# Designing a minibinder against a CRM domain-containing protein

The target is a CRM domain-containing protein from Gammaproteobacteria.

Target sequence: MTLTVVQKKALRQKAHTLKPVILLGQHGLTPAVQLEIERALLTHELVKIKIPGEDREERQAIVEAICQEREAELVQLIGKTLTIYRKKEEKEKPRAKIKRAVKPVSRSFKKPTIRKKPMRRGAPRRR

Starting binder sequence: SIARRVMRLLDRMYREHGGKFSAAATLVHENRRRVRRILRSGLSEGEKERRLRRMYRKLQRLYARFERMARRRRAREAAAGGAAAQ

Here is the predicted structure of the unmutated complex.
């Protein structure tokens, strides 16, 4: 749950090459956007989000709302770019992957899974 | 009760800040759902109270932040209106 200083440093280094996966738009933190964030966390664990707002405090409020609701750890907030982390529970596929030292770049699953498409399916959000 | 205090704080946040800040409106809606989920759960009354108290403390901090944000926004609008008005 709580990341150590060493872990945060490693995550920051990995985040350097990431592009924002989610752009908060005119609607802000809507349920649809929150679902988008959830999907991104399930897919990537480490996610960059572009946050609107010229006011630093406003951006901080958004950060708190996201981290609280998604139970994600704050890795860094640089300007308007938020990086958060949430460890996947059991991974989509029994981790299986081979643990390969491969984790070198690690961002192989960083392909643009989000596709930047609006969530036109609305996903069956029960509840 | 603690649940009532949480809901009152959420209502206050929504009324005071929900129209100005999308994060406030969204946060209120999300936390209202969370309160209901806790209350409808099979958790013991003590555990429900613990979770709601933790929520309440976090919401108090968020509320204070929205108060500061509203204040800064007002100051900014006043300054921009005066400076940009020419």
């Amino acid at each position: 749950m709580t990341l150590t200083v060493v872990q945060k440093k490693a995550l920051r280094q990995k985040a350097h090459t990431l592009k924002p996966v989610i752009l908060l738009g005119q609607h802000g933190l809507t349920p649809a956007v929150q679902l988008e964030i959830e999907r991104a966390l399930l897919t990537h664990e480490l996610v960059k989000i572009k946050i609107p707002g010229e006011d630093r405090e406003e951006r901080q409020a958004i950060v708190e709302a996201i981290c609280q609701e998604r139970e994600a750890e704050l890795v860094q907030l640089i300007g308007k770019t938020l990086t958060i982390y949430r460890k996947k529970e059991e991974k989509e596929k029994p981790r299986a992957k081979i643990k390969r030292a491969v984790k070198p770049v690690s961002r192989s699953f960083k392909k643009p899974t989000i596709r930047k498409k609006p969530m036109r399916r609305g996903a069956p959000r029960r509840r | 009760s603690i649940a009532r205090r949480v809901m009152r704080l959420l209502d206050r946040m929504y009324r005071e800040h929900g129209g100005k800040f999308s994060a406030a409106a969204t946060l209120v809606h999300e936390n209202r759902r969370r309160v209901r989920r806790i209350l409808r759960s099979g958790l013991s009354e003590g555990e429900k109270e613990r979770r709601l108290r933790r929520m309440y403390r976090k919401l108090q901090r968020l509320y204070a932040r929205f108060e500061r944000m509203a204040r800064r926004r007002r100051a900014r609008e006043a300054a921009a209106g005066g400076a940009a008005a020419q």

All structures and outcomes here are computed predictions, judged at the binding interface, rather than measurements.

## Candidate 1: p.Arg65Asp

Q: Is p.Arg65Asp a predicted upgrade on the starting binder?

A: No, a downgrade. The swap turns a positive charge in the binder's third helix negative. Neither version can be placed reliably on the target, so contacts cannot explain the drop. The starting binder remains the working design.

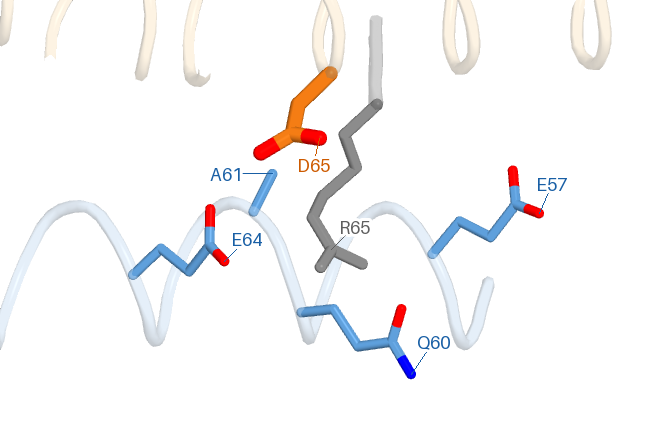
The p.Arg65Asp swap near target Glu57, Gln60, Ala61 and Glu64, with the old side chain gray, the new one orange and target residues blue. The close-ups each come from a single predicted structure, whose polar contacts are dashed; the text follows the consensus of the predictions, so the two can differ.

## Candidate 2: p.Lys58Val

Q: Does p.Lys58Val retain, exceed or fall short of the working design's predicted binding?

A: It falls short. A short, branched hydrophobic group replaces a flexible, positive side chain in the third helix. The binder's placement stays uncertain, and the swap is dropped.

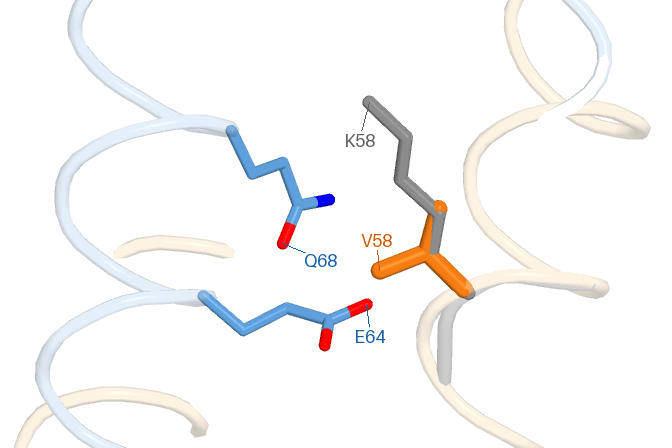
The p.Lys58Val swap near target Glu64 and Gln68, with the old binder overlaid on the new pose.

## Candidate 3: p.Glu30Arg

Q: Is p.Glu30Arg expected to bind more tightly than the working design?

A: No, less tightly. Reversing this charge in the binder's second helix yields no dependable docking arrangement, so Glu30 stays.

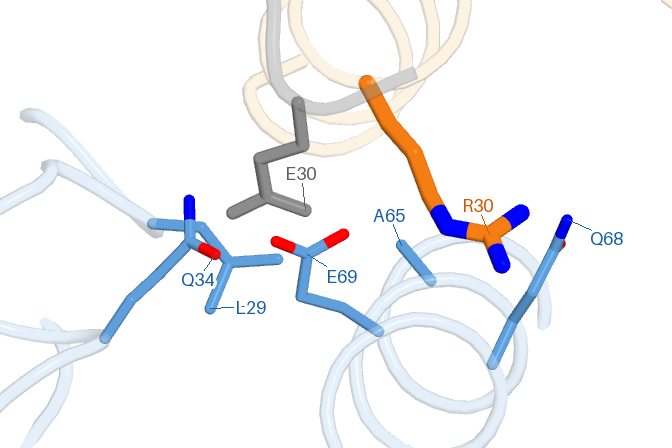
The p.Glu30Arg swap with target Leu29, Gln34, Ala65, Gln68 and Glu69.

## Candidate 4: p.Arg65Met

Q: Up, down or flat: where does p.Arg65Met send predicted binding?

A: Down. Methionine keeps much of arginine's length without its charge, and the pose remains unresolved. Both replacements tried here remove a positive charge, which hints that it matters. Arg65 is kept.

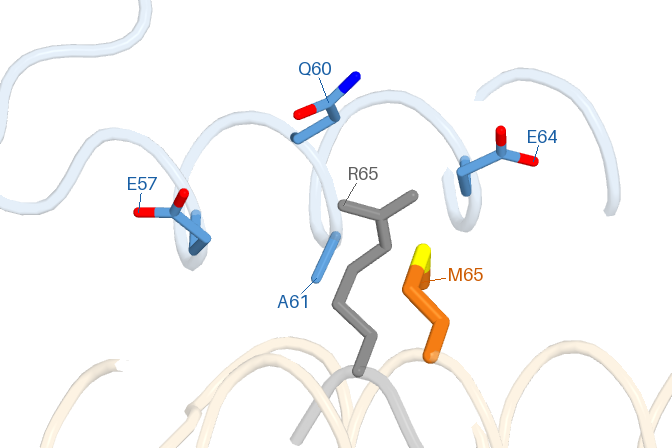
The p.Arg65Met swap beside target Glu57, Gln60, Ala61 and Glu64.

## Candidate 5: p.Lys58Leu

Q: Does p.Lys58Leu count as an upgrade in the predictions?

A: No, a downgrade. Leucine suits helices better than valine does, yet it also loses to lysine. The missing charge may be the common cause, but there are no trustworthy contacts to confirm it. Lys58 stays.

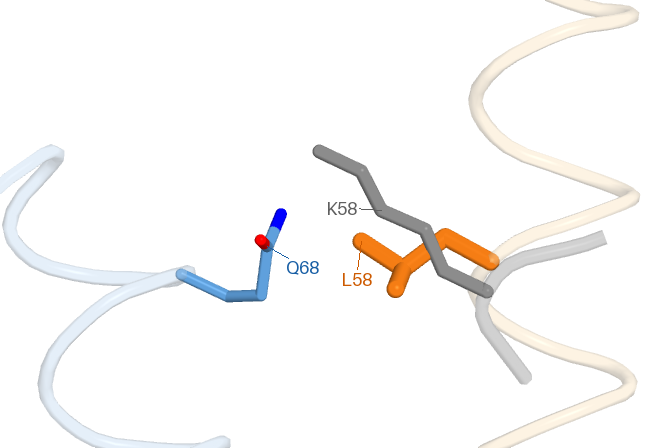
The p.Lys58Leu swap near target Gln68.

## Candidate 6: p.Phe21Ile

Q: Does the modelled binding of p.Phe21Ile match, exceed or fall short of the working design's?

A: It falls short. This binder loop position stays hydrophobic but gives up its aromatic ring. With neither version convincingly docked, the cause is unclear, and Phe21 is retained.

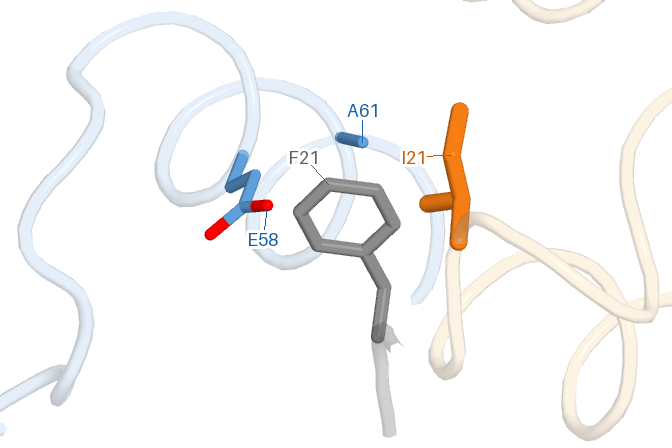
The p.Phe21Ile swap with target Glu58 and Ala61.

## Candidate 7: p.Arg76Met

Q: Should p.Arg76Met grip the target more tightly, by prediction?

A: No, less tightly. The swap removes a positive charge late in the third helix. No reliable interface emerges to explain the loss, and the working design is unchanged.

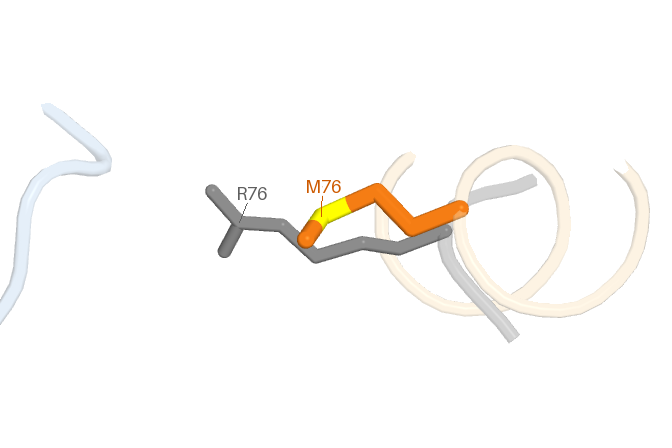
The p.Arg76Met swap, with the old binder overlaid on the new pose and no target residue close enough to draw.

## Candidate 8: p.Ser22Gln

Q: Does computed binding go up, down or stay flat with p.Ser22Gln?

A: Down. A longer polar side chain replaces serine in the loop before the second helix. Where the binder sits is still in doubt, and the swap is discarded.

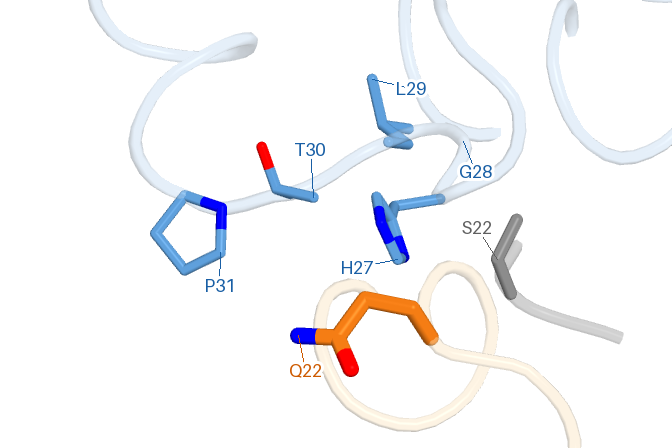
The p.Ser22Gln swap beside the target stretch from His27 to Pro31.

## Candidate 9: p.Glu30Phe

Q: Is p.Glu30Phe a predicted upgrade?

A: Yes, a large upgrade. The binder, previously unplaced, now settles into a credible pose, with Phe30 on its second helix lying against target Gln68. A flat ring can cover glutamine's side chain without bringing a charge to the interface, which may explain why it helps where arginine does not. This becomes the working design.

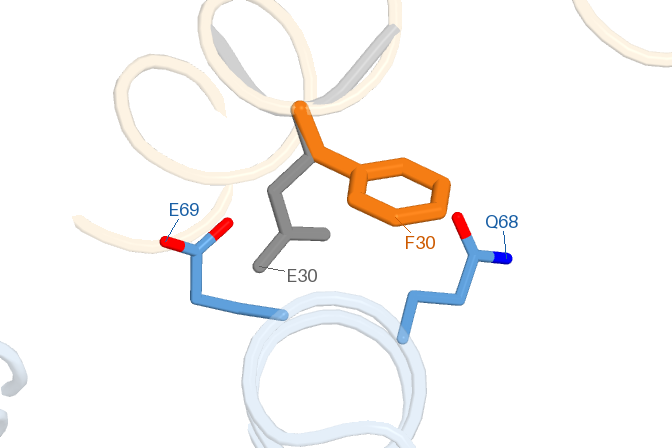
The p.Glu30Phe swap at target Gln68 and Glu69, with the old binder overlaid on the new pose.

## Candidate 10: p.Arg73Val

Q: Does p.Arg73Val retain, exceed or fall short of the working design's expected binding?

A: It falls short. Arg73, in the third helix, forms a salt bridge with target Glu58, whereas valine makes no lasting contact.

Elsewhere, binder Phe30 gains packing with target Glu69, Leu62 meets target Glu64, and Asn31 hydrogen-bonds to target Gln68. However, binder Phe21 leaves target Glu58, Ser22 leaves target Leu29, and Arg65 loses its salt bridge to target Glu64. The losses apparently outweigh the gains, and Arg73 stays.

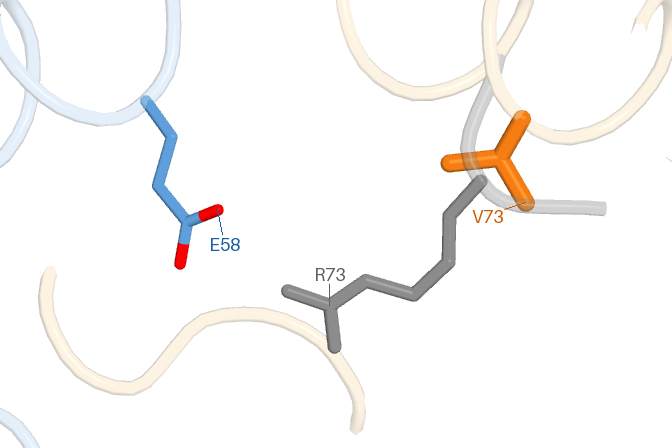
The p.Arg73Val swap opposite target Glu58.

## Candidate 11: p.Phe30Met

Q: Is p.Phe30Met predicted to bind more tightly than the working design?

A: No, far less tightly. Phenylalanine rests on target Gln68, but with methionine the whole pose becomes uncertain again. Being hydrophobic seems insufficient here, and the broad, rigid ring is probably what counts. Phe30 is kept.

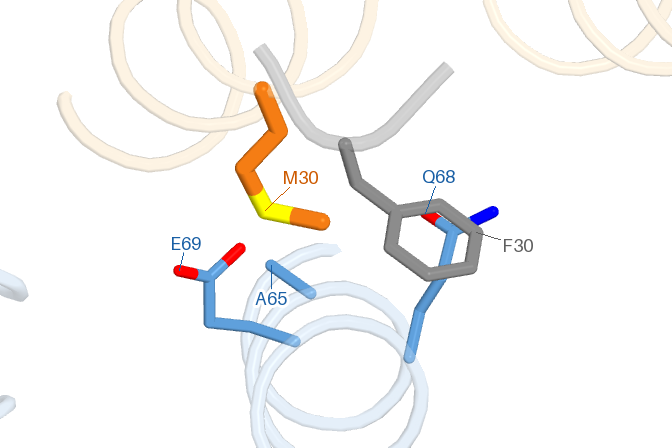
The p.Phe30Met swap near target Ala65, Gln68 and Glu69.

## Candidate 12: p.Arg72His

Q: Up, down or flat: how does p.Arg72His affect modelled binding?

A: Down. From the third helix, Arg72 lies against target Asp55 and forms salt bridges with both Asp55 and Glu57. Histidine, shorter and mostly neutral, manages only a hydrogen bond to Asp55. Binder Phe21 also loses touch with target Glu58. This acidic patch seems to prefer a long, positive partner, and Arg72 remains.

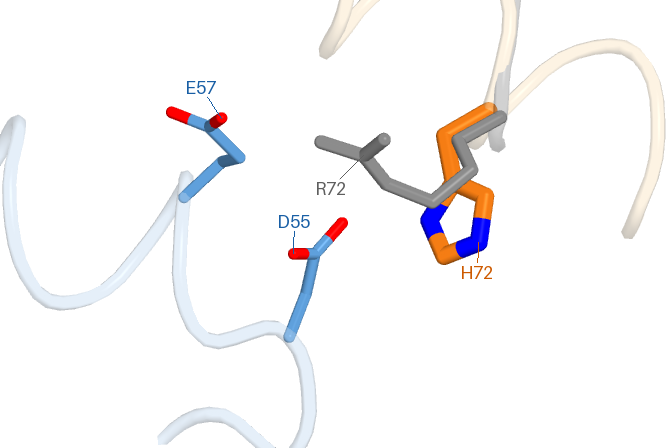
The p.Arg72His swap facing target Asp55 and Glu57.

## Candidate 13: p.His29Asn

Q: Do the predictions make p.His29Asn an upgrade?

A: Yes, an upgrade. Neither side chain at this second-helix position holds a steady contact with the target, so the effect is probably indirect.

Binder Phe21 moves from target Glu58 to target Gly28 and Leu29, and its backbone hydrogen-bonds to that of Leu29. Binder Ser22 gives up its own packing and hydrogen bond with target Leu29. The reseated loop may account for the gain, though the contacts do not show why asparagine prompts it. The working design now carries Asn29 and Phe30.

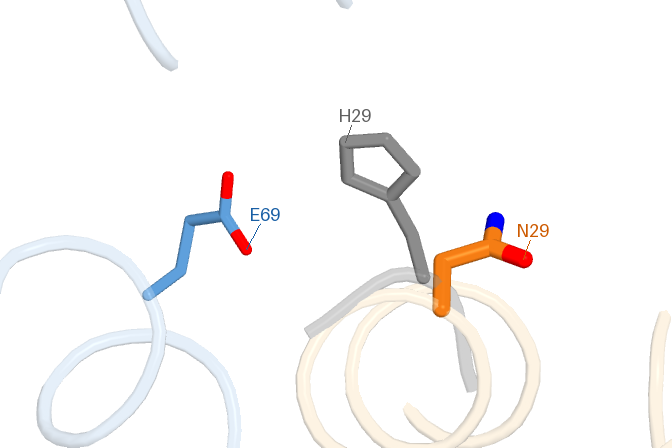
The p.His29Asn swap near target Glu69.

## Candidate 14: p.Asn31Glu

Q: Does p.Asn31Glu retain, exceed or fall short of the working design's computed binding?

A: It falls short. Asn31, in the second helix, hydrogen-bonds to target Gln68, which glutamate only grazes. Binder Arg65 gains a salt bridge to target Glu64 but stops packing against Gln60 and Ala61. A neutral amide, able to both donate and accept hydrogen bonds, likely suits this acidic helix better than another negative charge. Asn31 stays.

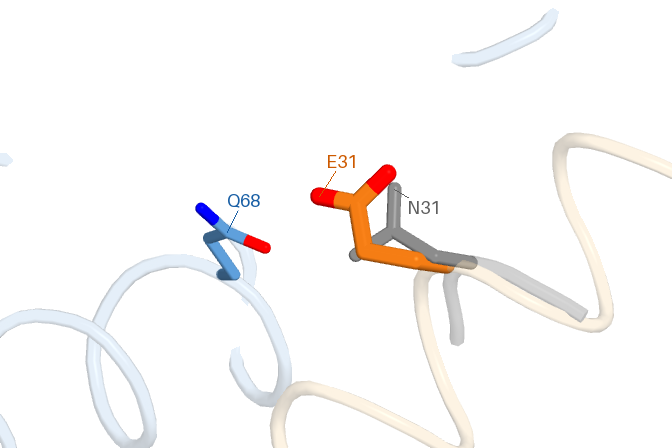
The p.Asn31Glu swap at target Gln68, with the old binder overlaid on the new pose.

## Candidate 15: p.Phe21Thr

Q: Is tighter binding expected from p.Phe21Thr?

A: No, much weaker binding. Phe21 spreads across target Gly28, Leu29, Thr30 and Pro31 and makes the backbone hydrogen bond to Leu29. Threonine loses all of this and merely brushes target Glu58.

Binder Ser22 returns to target Leu29, and Thr26 hydrogen-bonds to target Gln34. Meanwhile, binder Leu27 and Asn31 lose their contacts with target Gln68, and Arg72 stops packing against target Asp55. Such widespread change suggests that the ring anchors the pose, consistent with isoleucine's earlier loss. Phe21 is kept.

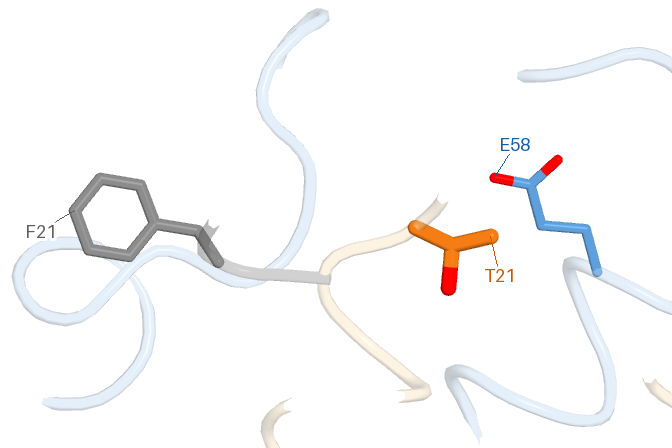
The p.Phe21Thr swap near target Glu58, with the old binder overlaid on the new pose.

## Candidate 16: p.Arg72Phe

Q: Does p.Arg72Phe move predicted binding up, down or leave it flat?

A: Down. Phenylalanine still lies against target Asp55 but cannot form arginine's salt bridge. Binder Phe21 slips from target Gly28 and Leu29 toward Glu58, and Ser22 takes over hydrogen bonding to the Leu29 backbone. As with histidine, the lost positive charge is a likely cause. Arg72 stays.

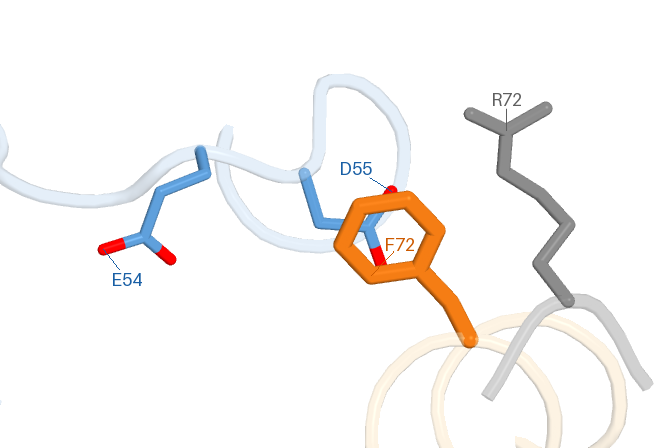
The p.Arg72Phe swap beside target Glu54 and Asp55.

## What this target wants from a binder

The best design is candidate 13, which carries p.Glu30Phe and p.His29Asn. It has a confidently modelled interface and is predicted to bind far better than the starting binder.

Final sequence: SIARRVMRLLDRMYREHGGKFSAAATLVNFNRRRVRRILRSGLSEGEKERRLRRMYRKLQRLYARFERMARRRRAREAAAGGAAAQ

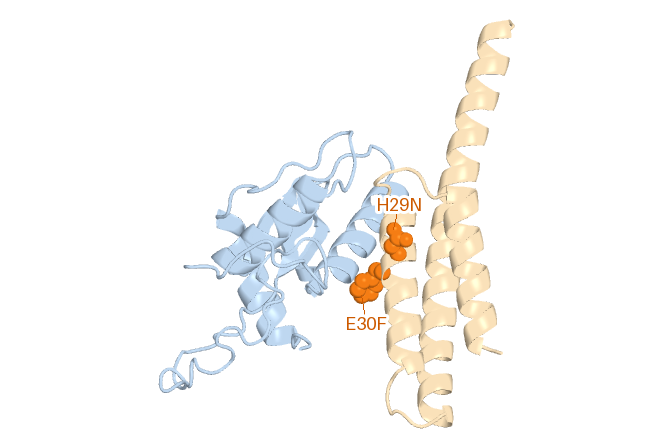
The final complex, with the target pale blue, the binder pale orange and side chains that differ from the start shown as orange spheres.

The predictions favor two aromatic anchors on the binder: Phe21 over the target's Gly28 to Pro31 stretch, and Phe30 against target Gln68 and Glu69. They also favor neutral amides beside Phe30. Asn31 hydrogen-bonds to target Gln68, while Asn29 seems to help indirectly.

Long, positive side chains meet the target's acidic surface. Binder Arg72 pairs with target Asp55, Arg73 with Glu58, Arg65 and Arg68 with Glu57, Lys58 with Glu64, and Arg33 with Glu69. Binder Ala23, Thr26, Leu27, Leu62, Phe66 and Met69 add packing, mostly along the target helix from Glu57 to Glu69. These packing residues, like Arg33 and Arg68, were never swapped, so their individual worth is untested.

The predictions argue against giving up either aromatic ring, placing an acid at binder position 31, or removing the positive charge at binder positions 58, 65, 72 or 73.